# Fitting a minibinder to a thioredoxin surface

The site on this thioredoxin from Alphaproteobacteria poses a problem of mixed chemistry. Hydrophobic side chains lie among charged ones and exposed backbone groups, so a binder must cover the nonpolar patches while replacing the water it strips from polar atoms.

Target sequence: MRNSDLPVIVDFWAAWCGPCRAMAPIFEQAARSLEPKARFIKVDVDANPDIASEYGVQGIPALLAFKNGNVVARQAGVTDLGTLRGWAERFST

Starting binder: MSERKRKMLDFLQRRINYLTRKQRERPGDERLRRILRRFIKLYIRVAMADDVDLDALEEIMKELEEEVEEVLA

This is the structural model for those sequences.
Amino acid sequence: MRNSDLPVIVDFWAAWCGPCRAMAPIFEQAARSLEPKARFIKVDVDANPDIASEYGVQGIPALLAFKNGNVVARQAGVTDLGTLRGWAERFST
Amino acid sequence: MSERKRKMLDFLQRRINYLTRKQRERPGDERLRRILRRFIKLYIRVAMADDVDLDALEEIMKELEEEVEEVLA
Repeated sequence: MRNSDLPVIVDFWAAWCGPCRAMAPIFEQAARSLEPKARFIKVDVDANPDIASEYGVQGIPALLAFKNGNVVARQAGVTDLGTLRGWAERFST
Repeated sequence: MSERKRKMLDFLQRRINYLTRKQRERPGDERLRRILRRFIKLYIRVAMADDVDLDALEEIMKELEEEVEEVLA
């Protein structure tokens, strides 16, 4: 049943957010290194305020990991590659 | 993951990226905003789905694509 579950790591960002620019290359490097073990998607909070609100995102950048449709990890602020690698490895069964 | 799931996720990612650009061009377009939200939630649902459930999710994907064509016509 769960052997087809794929973790999704989400970067909540906005164009006006200075620290989000520092996060972008880290997120892109993680995606290059870790797909297809995990999927990496960016969500622009100005374009998607309802999604940001639904998951309790208050400050950006915010990094959330989803598994089985649930948030299983989150970190506020710029998040390093090692943390993202750990999530991808930990949550990919 | 199955090749079918991978292809669906790749397609959804491209649609999310495209619609995000369109939403920035039309920030007051509520219909476009709701369609984009549904694509993002669908992406997450497909990622967690077993292969047997992908038929139903693909039908939802086709419905959303028709709505995109209507909004951007």

The 73-residue binder meets the target mainly through its first two helices. Each mutant is built on, and compared with, the best design so far, called the incumbent. All structures and binding outcomes here come from computation, and none has been measured.

## Met48Gln

Met48Gln comes out ahead in the prediction and becomes the incumbent. Near the end of binder helix 2, methionine simply rests against target Asn68. Glutamine touches target Asp5 and Lys67 and hydrogen-bonds to the backbone of target Phe66, Asn68 and Gly69. Its amide probably satisfies polar groups that methionine cannot.

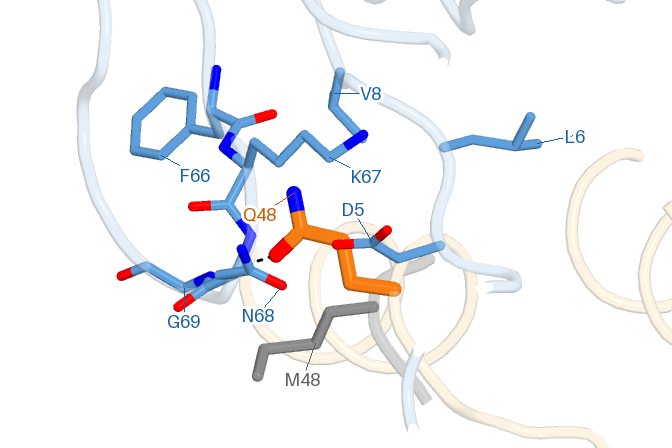
Met48Gln near target Phe66, Asn68 and Gly69, with the old side chain gray, the new one orange and target residues blue. These views use one predicted model apiece and draw its polar contacts as dashes; the text goes by what most predictions agree on, which may be fewer bonds.

## Leu9Tyr

Leu9Tyr is expected to reduce affinity and is dropped. Both side chains lie against target Arg39 from helix 1, so the ring finds no new partner. Some packing appears elsewhere, but binder Met1 leaves target Leu6 and binder Gln48 loses its bond to target Phe66. The extra bulk may disturb the fit.

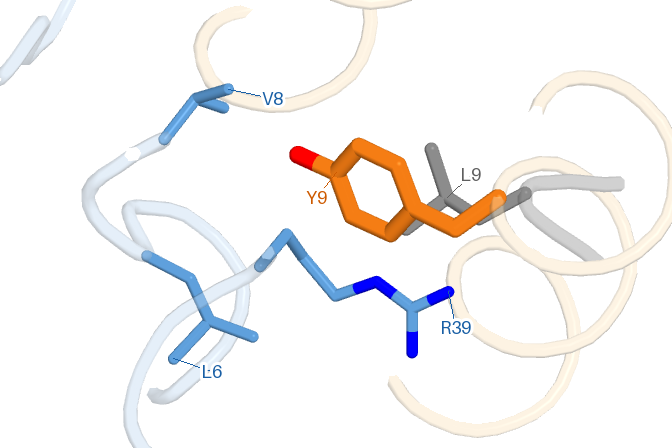
Leu9Tyr beside target Leu6, Val8 and Arg39.

## Arg24Lys

The predicted effect of Arg24Lys is positive, and it is kept. This helix 1 arginine touches target Trp13 and forms a salt bridge with target Asp44. Lysine preserves the bridge but packs against the aspartate instead of the tryptophan, suggesting that the charge pair matters more than the aromatic contact.

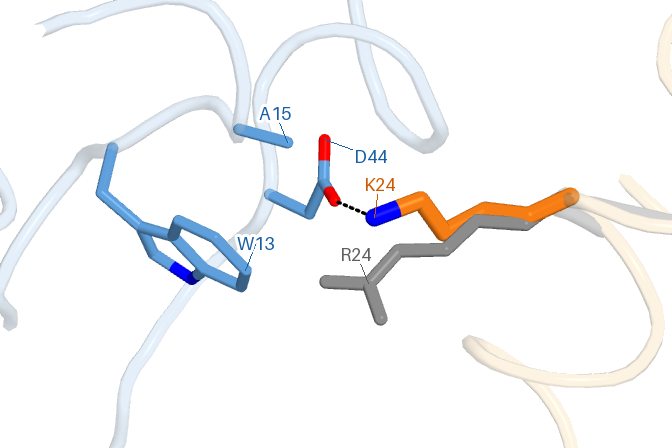
Arg24Lys with target Trp13 and Asp44.

## Lys5Gly, Lys24Leu, Ala47Leu and Gln48Arg

Together these mutations come out behind in the prediction and are discarded. The pose shifts. Binder Leu24 and Leu47 reach target Trp13 and Val8, respectively, but the salt bridge to target Asp44 disappears, along with the hydrogen bonds from binder positions 5, 47 and 48 to the target backbone. Trading polar contacts for nonpolar ones seems costly here, though no single mutation can be blamed.

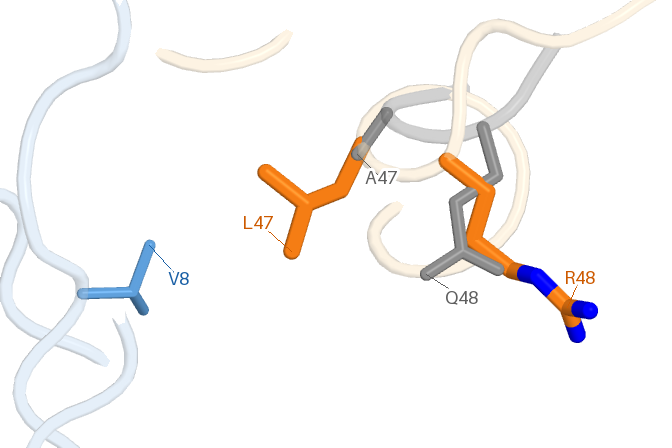
Gln48Arg and Ala47Leu near target Val8, with the old binder laid onto the new pose.

## Gln23Val

Gln23Val is expected to enhance affinity and joins the incumbent. Either residue packs against target Ala47 from helix 1, so the contacts do not explain the gain. A compact hydrophobic side chain may simply suit a methyl group better.

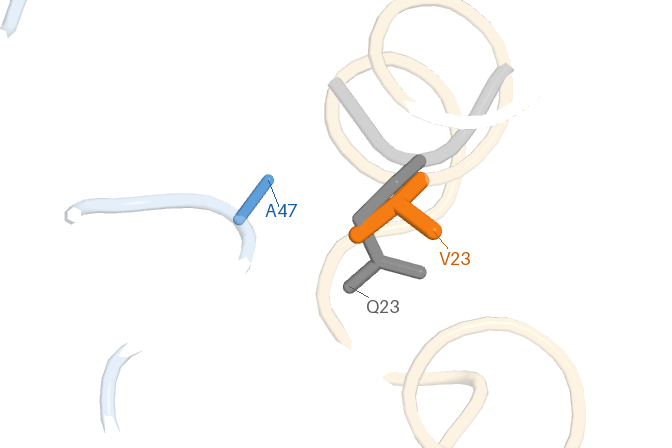
Gln23Val next to target Ala47.

## Gln48Leu

Gln48Leu falls far behind in the prediction, so glutamine stays. Leucine still contacts target Phe66, Lys67 and Gly69, but its side chain cannot hydrogen-bond to their backbone. As the methionine comparison also suggests, filling this space seems less useful than pairing with its polar groups.

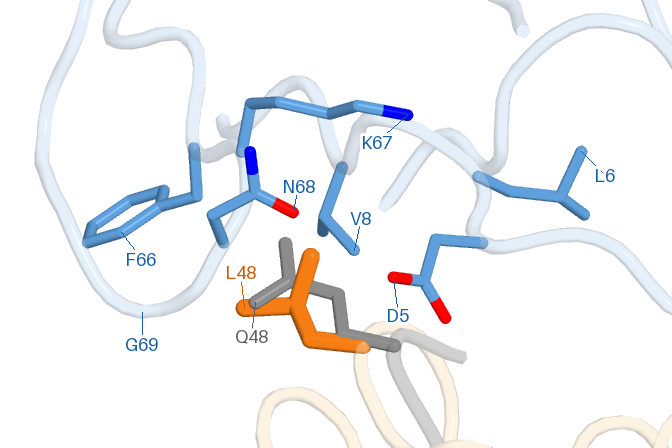
Gln48Leu beside target Phe66, Lys67, Asn68 and Gly69.

## Lys5Gln, Arg6Val, Leu9Arg and Asp10Asn

This combination has a strongly negative predicted effect and is rejected. No reliable pose emerges, so its contacts are unknown. In the incumbent, binder Lys5 bonds to the backbone of target Ser4, while binder Leu9 packs on target Arg39 and binder Asp10 pairs with its charge. Removing that acid and adding a nearby arginine could turn attraction into repulsion.

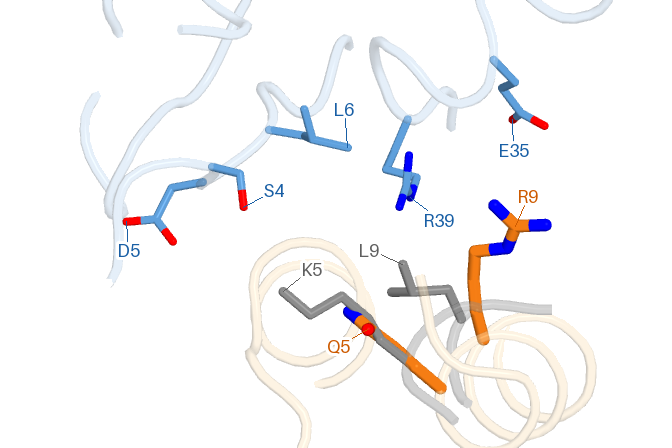
Leu9Arg and Lys5Gln near target Ser4, Leu6 and Arg39.

## Thr20Ser and Ala56Gly

A large loss of affinity is predicted for Thr20Ser with Ala56Gly, and neither is adopted. In helix 1, threonine packs against target Asp44, whereas serine only grazes target Ala47. Binder Lys24 also stops packing on that aspartate. Binder position 56 has no stable target contact either way, although glycine could weaken helix 3.

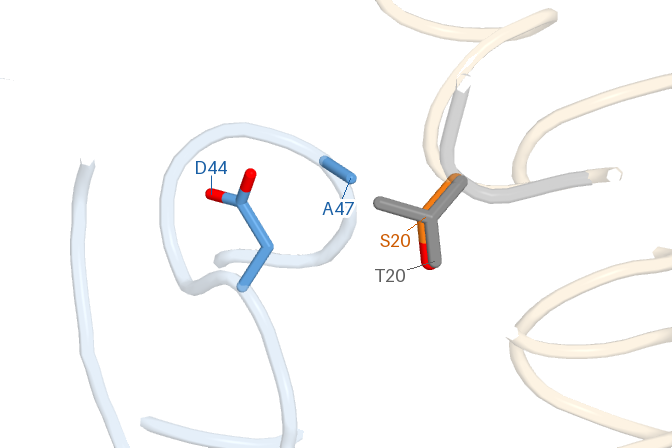
Thr20Ser with target Asp44 and Ala47.

## Lys5Ser, Leu9Gln, Gln13Thr and Ile44Met

This mutant comes out far behind in the prediction and is set aside. The model cannot place it with confidence. The replaced residues meet target Ser4, Arg39 and Phe66 and brush target Phe40 and Ile41, so a broad stretch of interface changes at once and the cause remains unresolved.

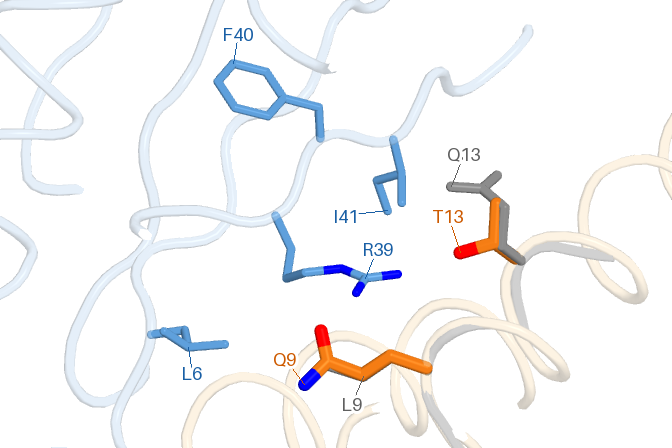
Gln13Thr and Leu9Gln near target Arg39, Phe40 and Ile41, with the mutant laid onto the earlier design's pose.

## Ile40Phe

Ile40Phe leaves predicted affinity about unchanged, and the incumbent stands. From helix 2, the ring keeps isoleucine's contacts with target Val43 and Ile51 and extends to target Val10. Binder Gln48, meanwhile, loses its bond to target Asn68, which may offset the added hydrophobic packing.

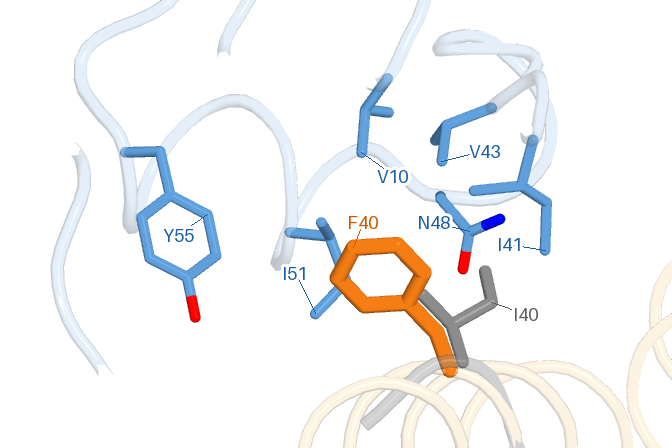
Ile40Phe among target Val10, Val43 and Ile51.

## Gln13Lys and Ile40Phe

The pair comes out roughly level in the prediction and is not retained. In helix 1, glutamine only skims the target, while lysine packs on target Ile41 and bonds to the backbone of target Phe40. The binder's new ring again reaches target Val10, but binder Gln48 loses its bond to target Phe66. Extra contacts do not guarantee a net gain.

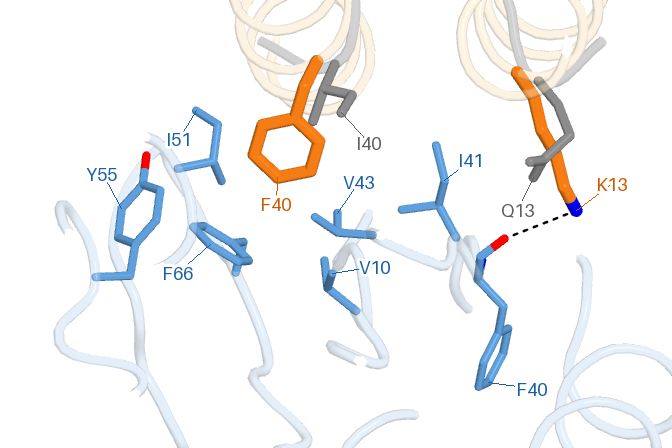
Ile40Phe and Gln13Lys with target Val10, Phe40, Ile41, Val43 and Ile51.

## Thr20Ser

On its own, Thr20Ser is expected to reduce affinity sharply, so threonine remains. Serine again gives up the packing on target Asp44 for a glancing contact with target Ala47. In this setting the missing methyl group appears costly, even without glycine at binder position 56.

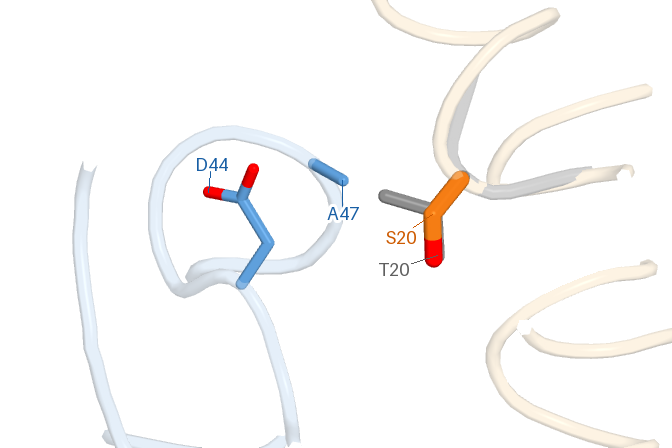
Thr20Ser near target Asp44 and Ala47.

## Val23Trp, Arg33Met, Ala47Ile and Asp50Gln

The predicted effect is strongly negative, and the mutant is discarded. It has no dependable pose. The mutations remove binder Arg33's bonds to the backbone of target Asp46 and Ala47, and binder Asp50's salt bridge with target Arg2. They also add bulk at binder positions 23 and 47, the latter bonded backbone to backbone with target Leu6. Crowding, lost polar contacts or both could be responsible.

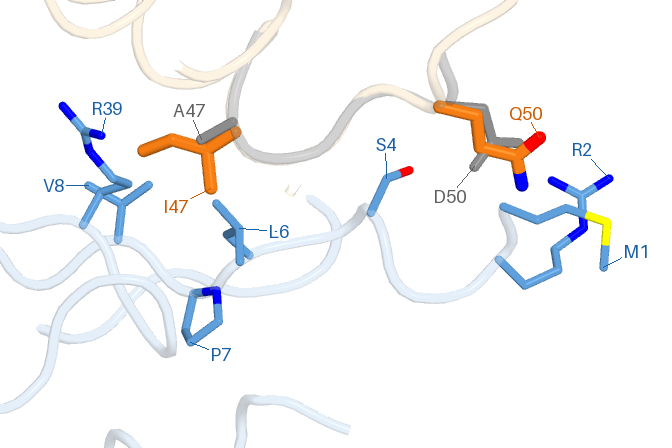
Ala47Ile and Asp50Gln near target Arg2, Ser4 and Leu6, with the mutant laid onto the earlier design's pose.

## Gln13Lys, Leu36Thr, Ile40Phe and Glu69Arg

This set comes out ahead in the prediction and is carried forward whole. Binder Lys13 repeats its earlier contacts, and binder Phe40 now reaches target Tyr55 and Phe66 as well as Val10, Val43 and Ile51. Binder Thr36 withdraws somewhat from target Asn48, which gains a hydrogen bond from binder Thr20. Binder Arg69, in helix 3, makes no lasting target contact.

Since Gln13Lys with Ile40Phe is neutral, the gain seems to need one or both of the other mutations. A smaller residue at binder position 36 may let the helices settle closer to the target.

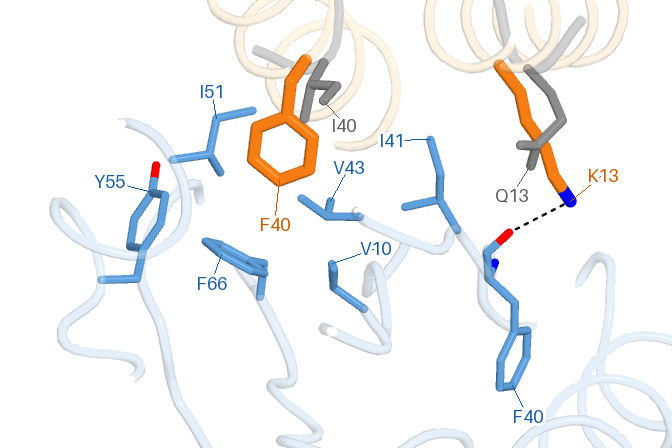
Ile40Phe and Gln13Lys with target Val10, Phe40, Ile41, Val43, Ile51, Tyr55 and Phe66.

## Thr36Leu and Phe40Tyr

Thr36Leu with Phe40Tyr is expected to reduce affinity greatly and is rejected. Tyrosine bonds to the backbone of target Lys42 but loses target Val10, Tyr55 and Phe66. Leucine packs on target Ala47, while binder Thr20 loses both that contact and its bond to target Asn48. The hydroxyl may pull the ring from its hydrophobic patch, or leucine may hold the surfaces apart.

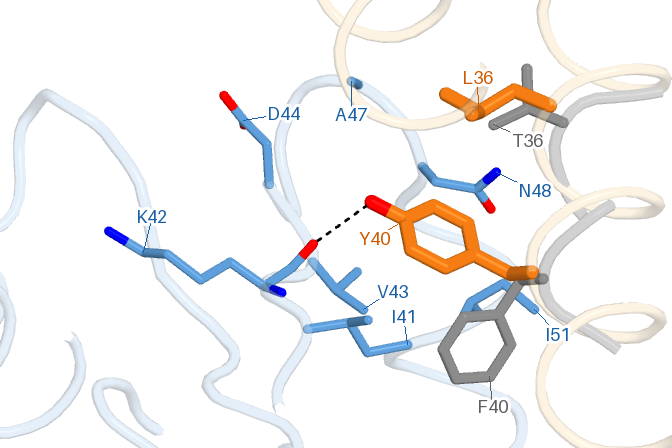
Phe40Tyr and Thr36Leu near target Lys42, Val43, Ala47, Asn48 and Ile51.

## Thr20Ser and Arg34Glu

The predicted effect of Thr20Ser with Arg34Glu is positive, making this the incumbent. Serine sheds the packing on target Asp44 and Ala47 but keeps the hydrogen bond to target Asn48. The earlier Ser20 mutants lack that bond, which may explain why serine is tolerated now.

In helix 2, Arg34 has no stable target contact, and Glu34 sits near target Asp50, a normally unfavorable pairing of like charges. Binder Ala49 gains a backbone hydrogen bond to target Ser4, but the contacts do not clearly account for the improvement.

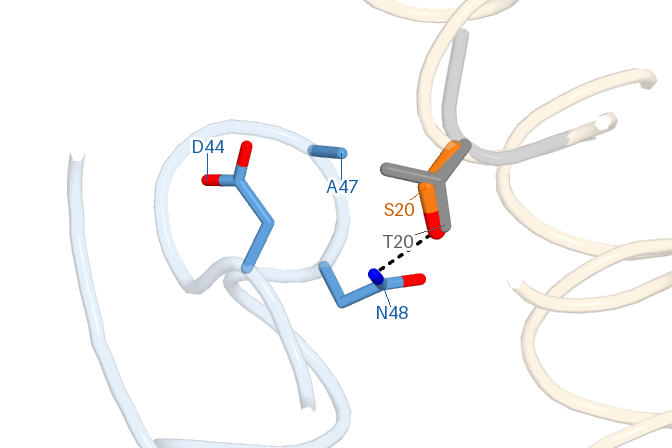
Thr20Ser with target Asp44, Ala47 and Asn48.

## The resulting design

This last incumbent is the best overall, far ahead of the start in the prediction and with a confidently modelled interface. It carries Gln13Lys, Thr20Ser, Gln23Val, Arg24Lys, Arg34Glu, Leu36Thr, Ile40Phe, Met48Gln and Glu69Arg.

Final binder: MSERKRKMLDFLKRRINYLSRKVKERPGDERLREITRRFFKLYIRVAQADDVDLDALEEIMKELEEEVREVLA

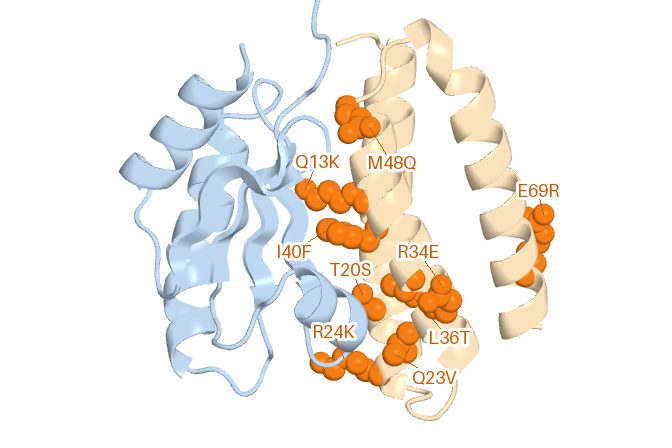
The final complex, with the target pale blue, the binder pale orange and side chains that differ from the start shown as orange spheres.

## What this target wants

The predictions favor a hydrophobic center bordered by well-matched polar groups. Binder Phe40, Tyr43 and Ile44 cover the target patch around Val8, Val10, Ile41, Val43, Ile51 and Phe66, although phenylalanine appears in an improved design only alongside other mutations, including the smaller Thr36.

At the rim, the clearest preferences are binder Gln48 for the backbone around target Gly69, binder Lys24 for target Asp44, and binder Val23 for target Ala47. Binder position 20 appears to need either threonine's packing or a hydroxyl that reaches target Asn48. The favored design also keeps binder Leu9 and Asp10 against target Arg39, and binder Ala47 close to target Leu6.

The predictions disfavor leucine at binder position 48, tyrosine at 9, serine at 20 without a hydrogen-bond partner, and Tyr40 combined with Leu36. They also argue against removing several polar rim contacts at once.